# Nanobody design review: WhiB

The target is the transcriptional regulator WhiB.

Target sequence: MENWRDHAMCRDEDPDLFFPIGNTGPALVQTEQAKAICHRCPVQTRCLEWAMDTGQAIGVWGGTSEAERRSLQRRRARAGRTPG

Starting nanobody, numbered sequentially along the chain: QVQLVESGGALVQPGGSLRLSCAASGFTISIAPMRWYRQAPGKEREWVAAIRARNGSTTYEDSVKGRFTISRDDARNTVYLQMNSLKPEDTAVYYCAALGLIAHFLYLDGGNAAHWGQGTQVTVSS

Here is the predicted structure of the unmutated complex.
């Protein structure tokens, strides 16, 4: 059985790139650099789903920042009230 | 199984020194960003120092620059924090953290990318 992580574009990158420290200008630039790699990643969607499902609090995952995932979690919670 | 165990915390006088250790098992520390954080009573946990996975370069929070040194011993799979010129403001529980991409760790199904030790108490008081 193939592990989806075997296809991740970040495998060959510096792992520190995906863990910016702080919310200042250099950290924002680093975040955008990490996102660019995720946007080329063939498993981006699965990575984001994993990060959302496991509640990853820090780091760039599936092309999303920490703040973006908090916003996505809030939208998921509201949408979970659908009939059915 | 990833495990981090901090040690070396103690009660010391102002101006004193301590060396904290973070022994890692279940992974090779050179593949992960390794960091020290601390949490003082009534405060949020804050970043203190970092050592990068690839080139081993180090960065520090401004208030500890020149006093604290993060290092790692790959043969012992251990990260250290040498703390000199300690001040009462350094009083906190110190935590070691390993951060990793999903591709670099075994935690693919429901695991947490940030792994924390249990912490070690440093108290700087006369």
């Amino acid at each position: 059985m193939e592990n989806w992580r075997d296809h991740a574009m970040c495998r060959d990158e510096d792992p520190d790139l995906f863990f910016p420290i702080g919310n200042t200008g250099p950290a924002l630039v680093q975040t955008e650099q990490a996102k660019a790699i995720c946007h080329r990643c063939p498993v981006q969607t699965r990575c984001l789903e994993w990060a959302m499902d496991t509640g990853q609090a820090i780091g760039v995952w599936g092309g999303t920042s920490e703040a973006e995932r908090r916003s996505l979690q809030r939208r998921r919670a509201r949408a979970g009230r659908t009939p059915g | 199984q990833v495990q981090l165990v901090e040690s070396g915390g103690a009660l010391v006088q102002p101006g004193g020194s301590l060396r904290l250790s973070c022994a890692a098992s279940g992974f090779t520390i050179s593949i992960a960003p390794m960091r020290w954080y601390r949490q003082a009573p009534g405060k949020e946990r804050e970043w203190v120092a970092a050592i990068r996975a690839r080139n081993g370069s180090t960065t520090y929070e401004d208030s500890v620059k020149g006093r604290f040194t993060i290092s790692r011993d790959d043969a012992r799979n251990t990260v250290y924090l040498q703390m000199n010129s300690l001040k009462p403001e350094d009083t906190a529980v110190y935590y070691c953290a390993a951060l990793g991409l999903i591709a670099h760790f075994l935690y693919l199904d429901g695991g947490n990318a940030a792994h924390w030790g249990q912490g070690t108490q440093v108290t700087v008081s006369s």

All structures and effects on binding described here are computational predictions, not measurements.

## L99F and L101I

The first candidate makes two CDR3 substitutions, L99F and L101I, and is computed to be favorable relative to the starting design. Binder F99 lies against target F19 and I58, as the leucine does. Binder I101 keeps target P15 and F18 and adds C10 and F19, while its neighbor I102 reaches target C47. The new shapes probably fill this hydrophobic surface better, though neither is tested alone. This candidate becomes the template for further changes.

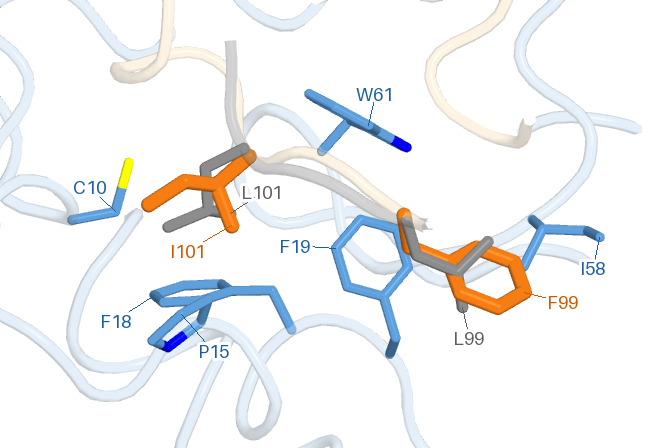
L101I and L99F, with old side chains in gray, new ones in orange, and target C10, P15, F18, F19, I58 and W61 in blue. These views use one predicted model apiece and draw its polar contacts as dashes; the text follows the consensus of the predictions, so the two can differ.

## P33R, I102L and F105L

Combining P33R in CDR1 with I102L and F105L in CDR3 is computed to be strongly unfavorable. In the template, P33 rests on target P15 and D16, I102 sits among target W4, R5, C47, W50 and W61, and F105 grazes target R5. The candidate cannot be placed reliably on WhiB, so contacts cannot show which substitution is responsible. The template stands.

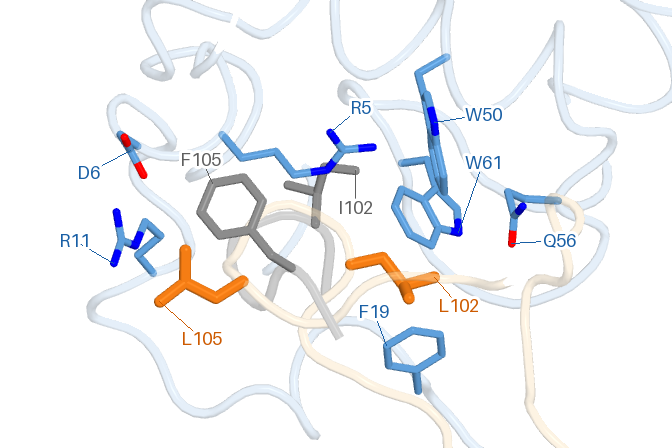
I102L and F105L, shown with target residues including R5, W50 and W61.

## R35W, R52K and Y107F

R35W in CDR1, R52K in CDR2 and Y107F in CDR3 are together computed to be strongly unfavorable. Template R35 hydrogen-bonds to the backbone of target F19 and contacts F19 and I21, R52 forms a salt bridge with target D14, and Y107 has no lasting contact. No dependable binding mode emerges. Tryptophan may be unable to replace the long, polar R35, but that change is not isolated. None is kept.

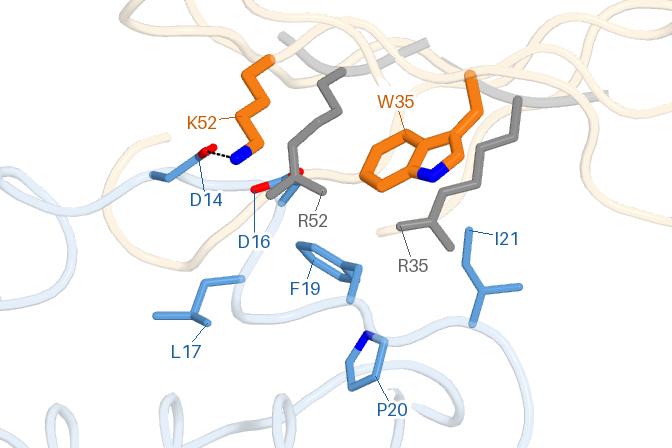
R35W and R52K near target D14, D16, F19 and I21.

## I102Y and N112S

With I102Y and N112S in CDR3, the candidate is computed to be unfavorable and is dropped. Binder I102 contacts the target's tryptophan cluster of W4, W50 and W61, whereas Y102 finds no stable partner, and binder I101 loses target C10. Binder position 112 only brushes target Q56 either way. The likelier cause is that tyrosine is too large for its site.

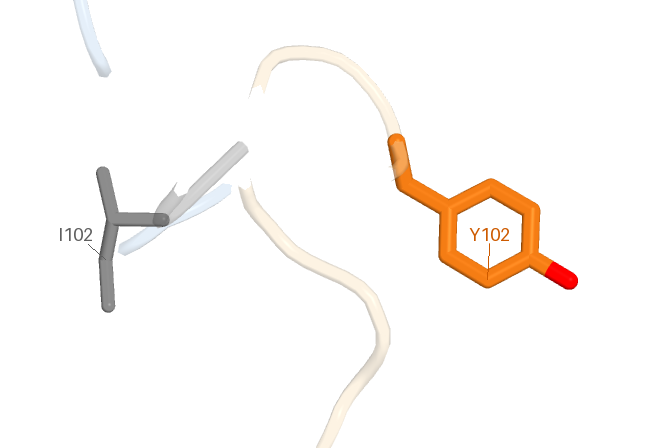
I102Y, with the old binder overlaid on the new pose and no target residue near enough to draw.

## R52N and I102A

The pairing of R52N in CDR2 with I102A in CDR3 is computed to be favorable. Binder N52 exchanges the salt bridge to target D14 for hydrogen bonds to D14 and D16, showing how a neutral amide can serve an acidic patch. Binder A102 gives up target C47 and W50, keeps W4 and W61, and hydrogen-bonds through its backbone to target R5. Binder A53 loses target P15. The added polar contacts may outweigh the reduced packing. Both substitutions enter the template.

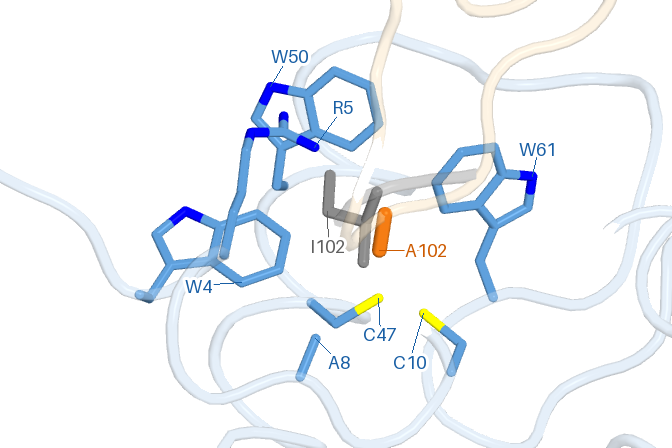
I102A among target W4, R5, C47, W50 and W61.

## I31G and F99V

I31G in CDR1 and F99V in CDR3 are computed to be strongly unfavorable, and the template stays. Binder position 31 remains at the fringe of target P15, and V99 still meets target F19 and I58. The losses lie farther along CDR3, where A102 leaves target W4 and A103 stops packing against target C10 and R11. A shorter side chain at 99 may reseat the loop, although glycine could also loosen CDR1.

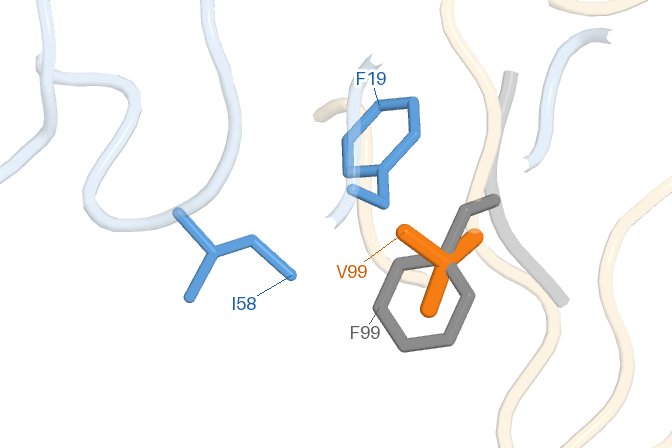
F99V beside target F19 and I58.

## L106S, Y107F and L108A

The CDR3 substitutions L106S, Y107F and L108A are computed to be roughly neutral. None of the original residues contacts the target consistently, and of the replacements only A108 does, against target W50. This stretch appears tolerant because it lies mostly outside the interface. The substitutions are not carried forward.

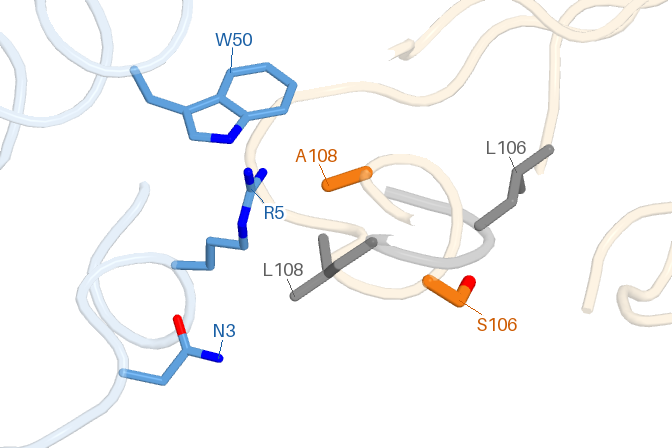
L108A and L106S with target N3, R5 and W50.

## N52S, F99L and I101L

This candidate joins N52S in CDR2 to the CDR3 reversions F99L and I101L, and is computed to be strongly unfavorable. Binder S52 touches target D16 but lacks the hydrogen bonds to D14 and D16. Binder L99 keeps target F19 and I58, yet L101 disengages. Elsewhere, binder R35 loses a salt bridge to target D16, A102 loses target W61, and A103 loses target C10. The spread of losses suggests that the loops depend on each other for seating. The template is retained.

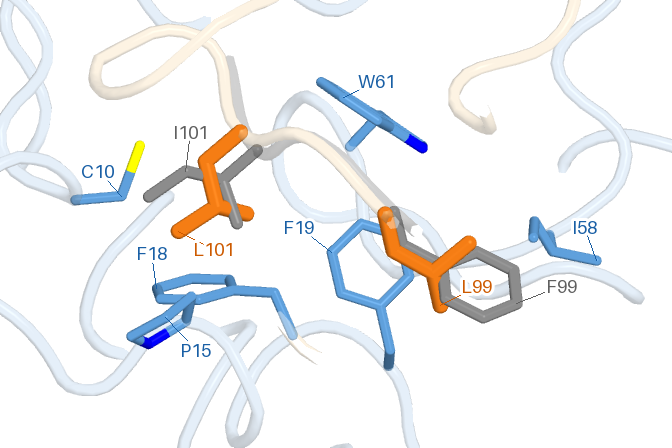
I101L and F99L alongside target C10, P15, F18, F19 and I58.

## R35S and F99Y

Introducing R35S in CDR1 and F99Y in CDR3 is computed to be strongly unfavorable, so neither is adopted. The modelled complex is too uncertain to read. Serine is probably too short to reproduce the bonds from binder R35 to target D16 and the F19 backbone. The tyrosine hydroxyl may also be poorly accommodated near target F19 and I58.

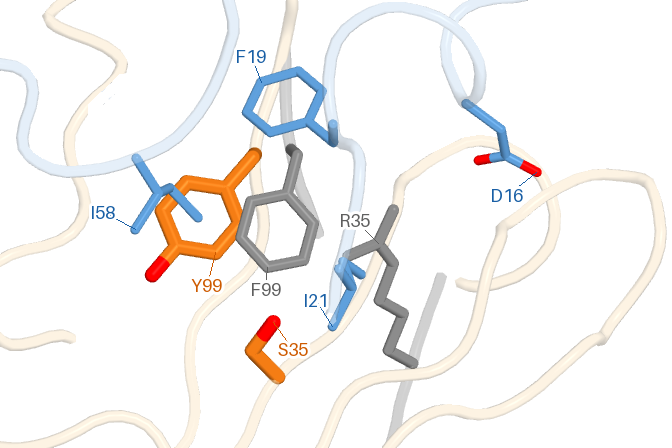
F99Y and R35S with target D16, F19, I21 and I58.

## R54S, I101P and A102R

R54S in CDR2, together with I101P and A102R in CDR3, is computed to be strongly unfavorable. Binder S54 hydrogen-bonds to target D14 in place of the D12 backbone. Binder R102 reaches target C10, F18, W61 and the V60 backbone, but P101 holds none of the isoleucine's contacts. The bonds from binder R35 to target D16 and from binder N52 to target D14 also disappear. The arginine's new contacts apparently cannot compensate, and the template is unchanged.

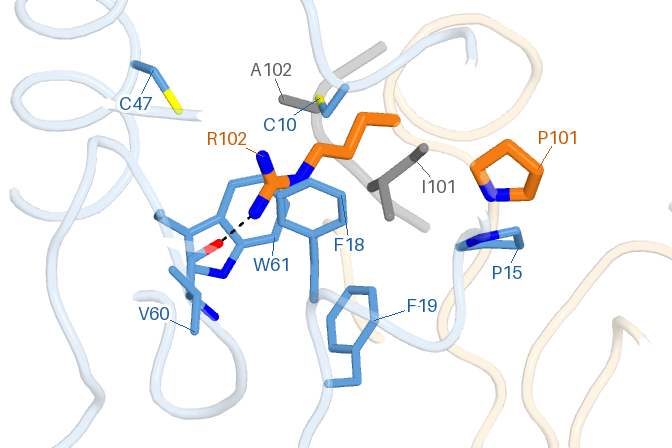
A102R and I101P amid target C10, P15, F18, V60 and W61.

## A53L, A103I and N112S

A candidate carrying A53L in CDR2 and A103I and N112S in CDR3 is computed to be strongly unfavorable and is set aside. Binder L53 adds contact with target P15, and S112 stays marginal to target Q56. Binder I103 moves to target W61, abandoning C10, R11 and the hydrogen bond to R11, while binder I101 loses target C10 and P15. Bulk at 103 plausibly displaces this part of the loop.

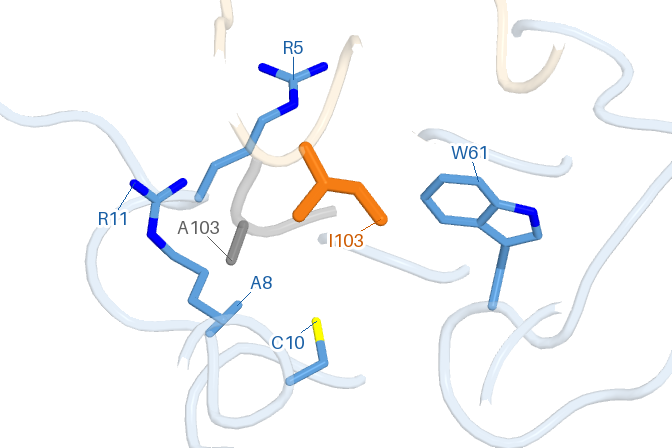
A103I near target C10, R11 and W61.

## R35K, R54V and A102Q

R35K, R54V and A102Q, one in each CDR, are computed to be strongly unfavorable. They alter residues that in the template engage target D16, F19 and I21, the acidic D12 to D14 stretch, and W4 and W61, respectively. The candidate has no trustworthy placement. Lysine preserves the charge at binder position 35 but not arginine's hydrogen-bonding geometry, which is one possible cause among several. The template stands.

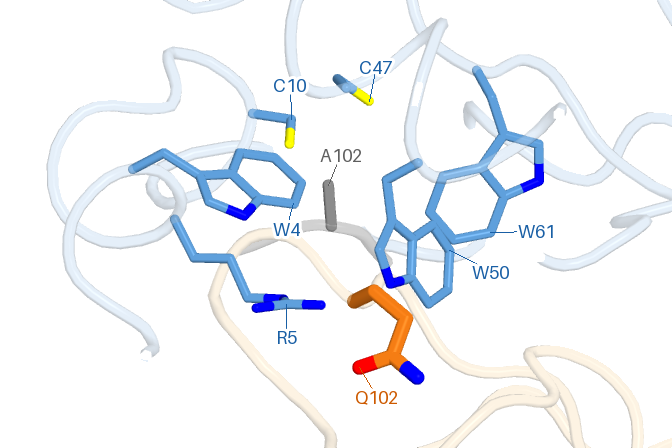
A102Q with target W4, R5, W50 and W61.

## F105Y and L108R

F105Y and L108R, both in CDR3, are computed to make little difference. Binder Y105 keeps target R5 but loses W50, binder Y107 picks up target R5, and R108 remains as unengaged as the leucine. This part of the loop again appears permissive. Neither substitution is kept.

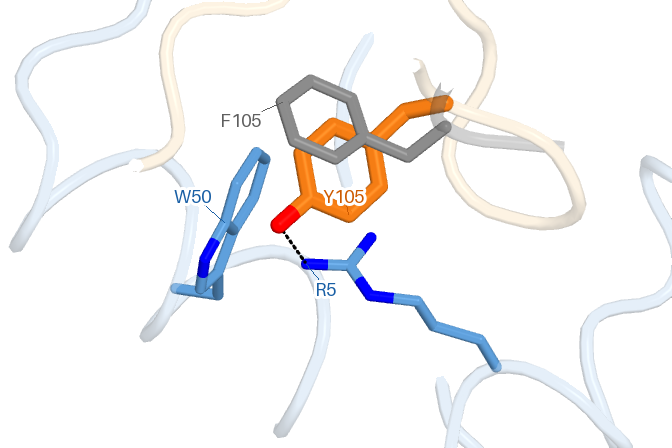
F105Y beside target R5 and W50.

## R54K and G100W

The combination of R54K in CDR2 and G100W in CDR3 is computed to be unfavorable, leaving the template in place. Binder K54 retains target D14 but loses E13 and the hydrogen bond to the D12 backbone. Despite its size, binder W100 only skims target F19 and W61, as glycine does. The cost could come from the lost contacts or from losing glycine's backbone freedom.

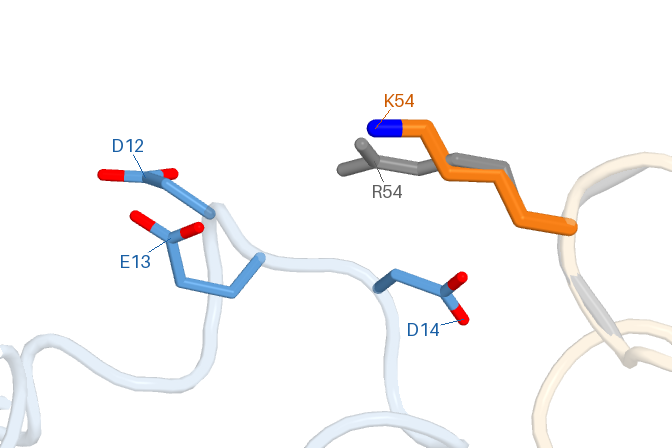
R54K next to target D12, E13 and D14.

## F99I and H104W

Making F99I and H104W in CDR3 is computed to be strongly unfavorable. Binder I99 keeps target F19 and I58. Where H104 scarcely meets target R11, W104 lies against target C10 and P15, and the nanobody shifts. Binder I101 loses those same partners, and R35 stops packing against target F19. The tryptophan seems to compete with I101, and new contacts from binder A103 and A113 to target W61 and I58 do not rescue the candidate. It is discarded.

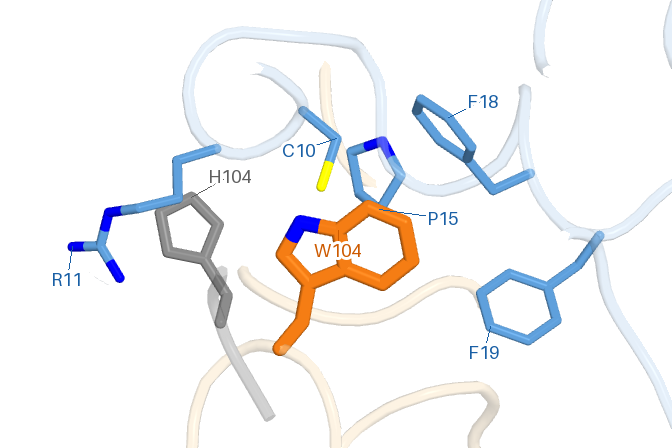
H104W among target C10, R11, P15, F18 and F19.

## A53T, F105G and A114S

A53T in CDR2, with F105G and A114S in CDR3, is computed to be favorable. Binder T53 keeps its backbone hydrogen bond to target D16, adds a side-chain bond to it, and rests on target P15, although binder N52 no longer packs against D16. Threonine's hydroxyl and methyl groups plausibly suit this adjoining carboxylate and proline. Binder G105 gives up target W50 and most contact with R5, while S114 lightly meets target Q56 and I58. No substitution is isolated, and all three join the template.

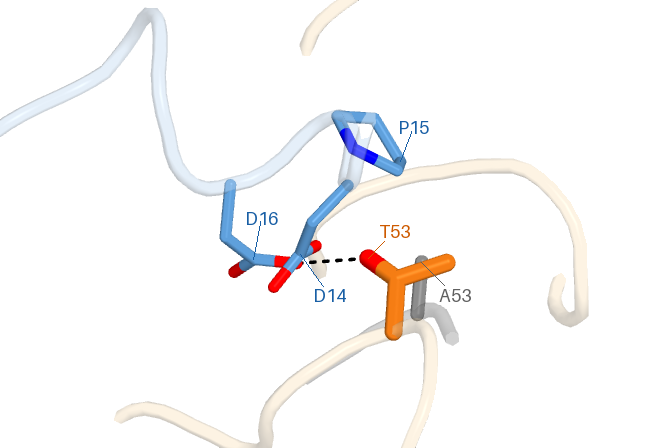
A53T beside target D14, P15 and D16.

## R54K and F99H

R54K in CDR2 and F99H in CDR3 are computed to be about neutral, and the template is retained. Binder R54 now contacts only target D14, which lysine also does. Binder H99 preserves the contacts with target F19 and I58, suggesting that another flat ring of similar size can stand in for phenylalanine.

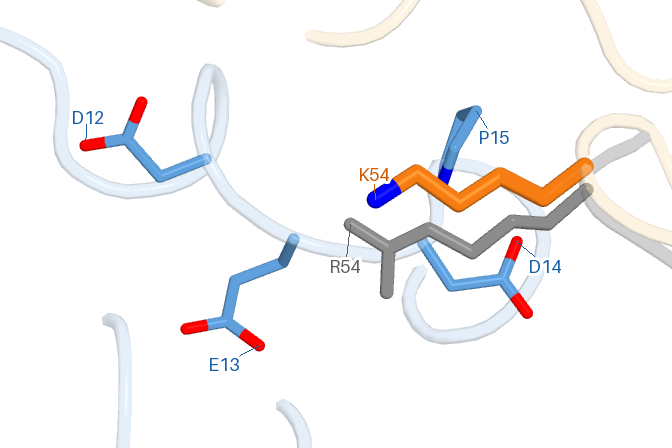
R54K with target D12, E13, D14 and P15.

## I31V and A103R

With I31V in CDR1 and A103R in CDR3, the candidate is computed to be unfavorable. Binder V31 loses only a faint contact with target P15, but R103 forfeits the alanine's hold on target C10 and R11. Binder I101 also loses target C10 and F18, and A102 loses target W4, although R54 gains target E13. A large residue at 103 again seems to unseat its neighbors. Neither change is kept.

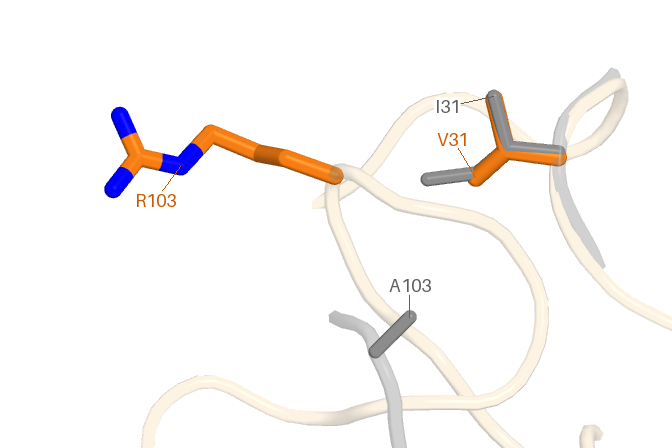
A103R and I31V, with the old binder superposed on the new pose and no target residue close enough to show.

## P33S and G105P

P33S in CDR1 and G105P in CDR3 are computed to be strongly unfavorable. Binder S33 gains a hydrogen bond to target D16 but leaves P15, while P105 contacts target R11 and bonds through its backbone to target N3. Meanwhile, binder T53 loses its side-chain bond to target D16, and A103 loses target C10 and its bond to R11. The new interactions appear to displace more useful ones, and the template holds.

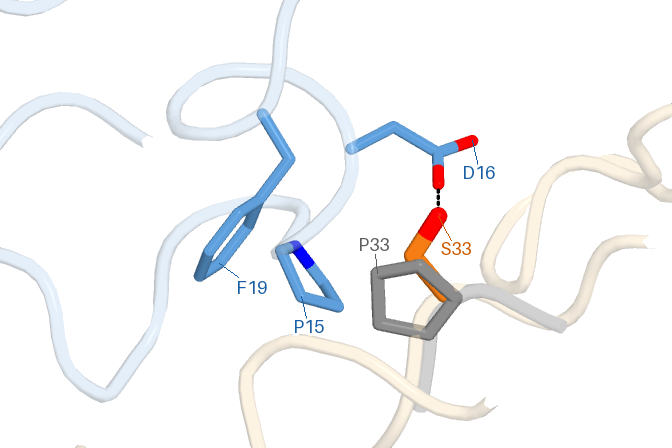
P33S near target P15, D16 and F19.

## The final design and what WhiB favors

The best design carries R52N, A53T, L99F, L101I, I102A, F105G and A114S. It is computed to be strongly favorable relative to the start, with a confidently predicted interface.

Final sequence: QVQLVESGGALVQPGGSLRLSCAASGFTISIAPMRWYRQAPGKEREWVAAINTRNGSTTYEDSVKGRFTISRDDARNTVYLQMNSLKPEDTAVYYCAAFGIAAHGLYLDGGNASHWGQGTQVTVSS

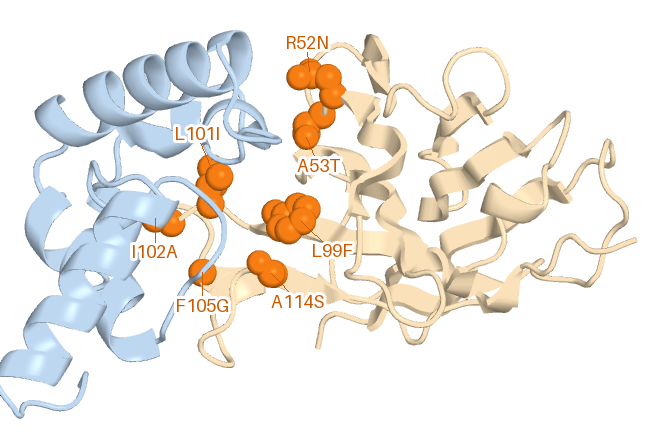
The final complex, with the target in pale blue, the binder in pale orange and side chains that differ from the start as orange spheres.

The predictions favor a compact, hydrophobic CDR3 core. Binder position 99 suits phenylalanine, or apparently histidine, against target F19 and I58. Position 101 suits isoleucine against target C10, P15, F18 and F19. Alanines at 102 and 103 fit beside target W4 and W61, and C10 and R11, respectively.

Around target D14, P15 and D16, the predictions favor binder P33 for packing and the short hydrogen-bond donors N52 and T53. Binder R35, bonded to the target F19 backbone, is worth preserving: every candidate replacing it lacks a reliable pose, though each has other substitutions too. Framework W47 against target I21 and the backbone bonds from binder G111 and A113 to target Q56 are present in both the starting and final designs, but these positions are untested.

The predictions argue against bulky replacements at binder positions 102 to 104 and aliphatic residues at 99, while 106 to 108 appear tolerant. Because substitutions always come in groups, these preferences are inferences. Across them, a new contact tends not to pay when it dislodges binder I101 or A103.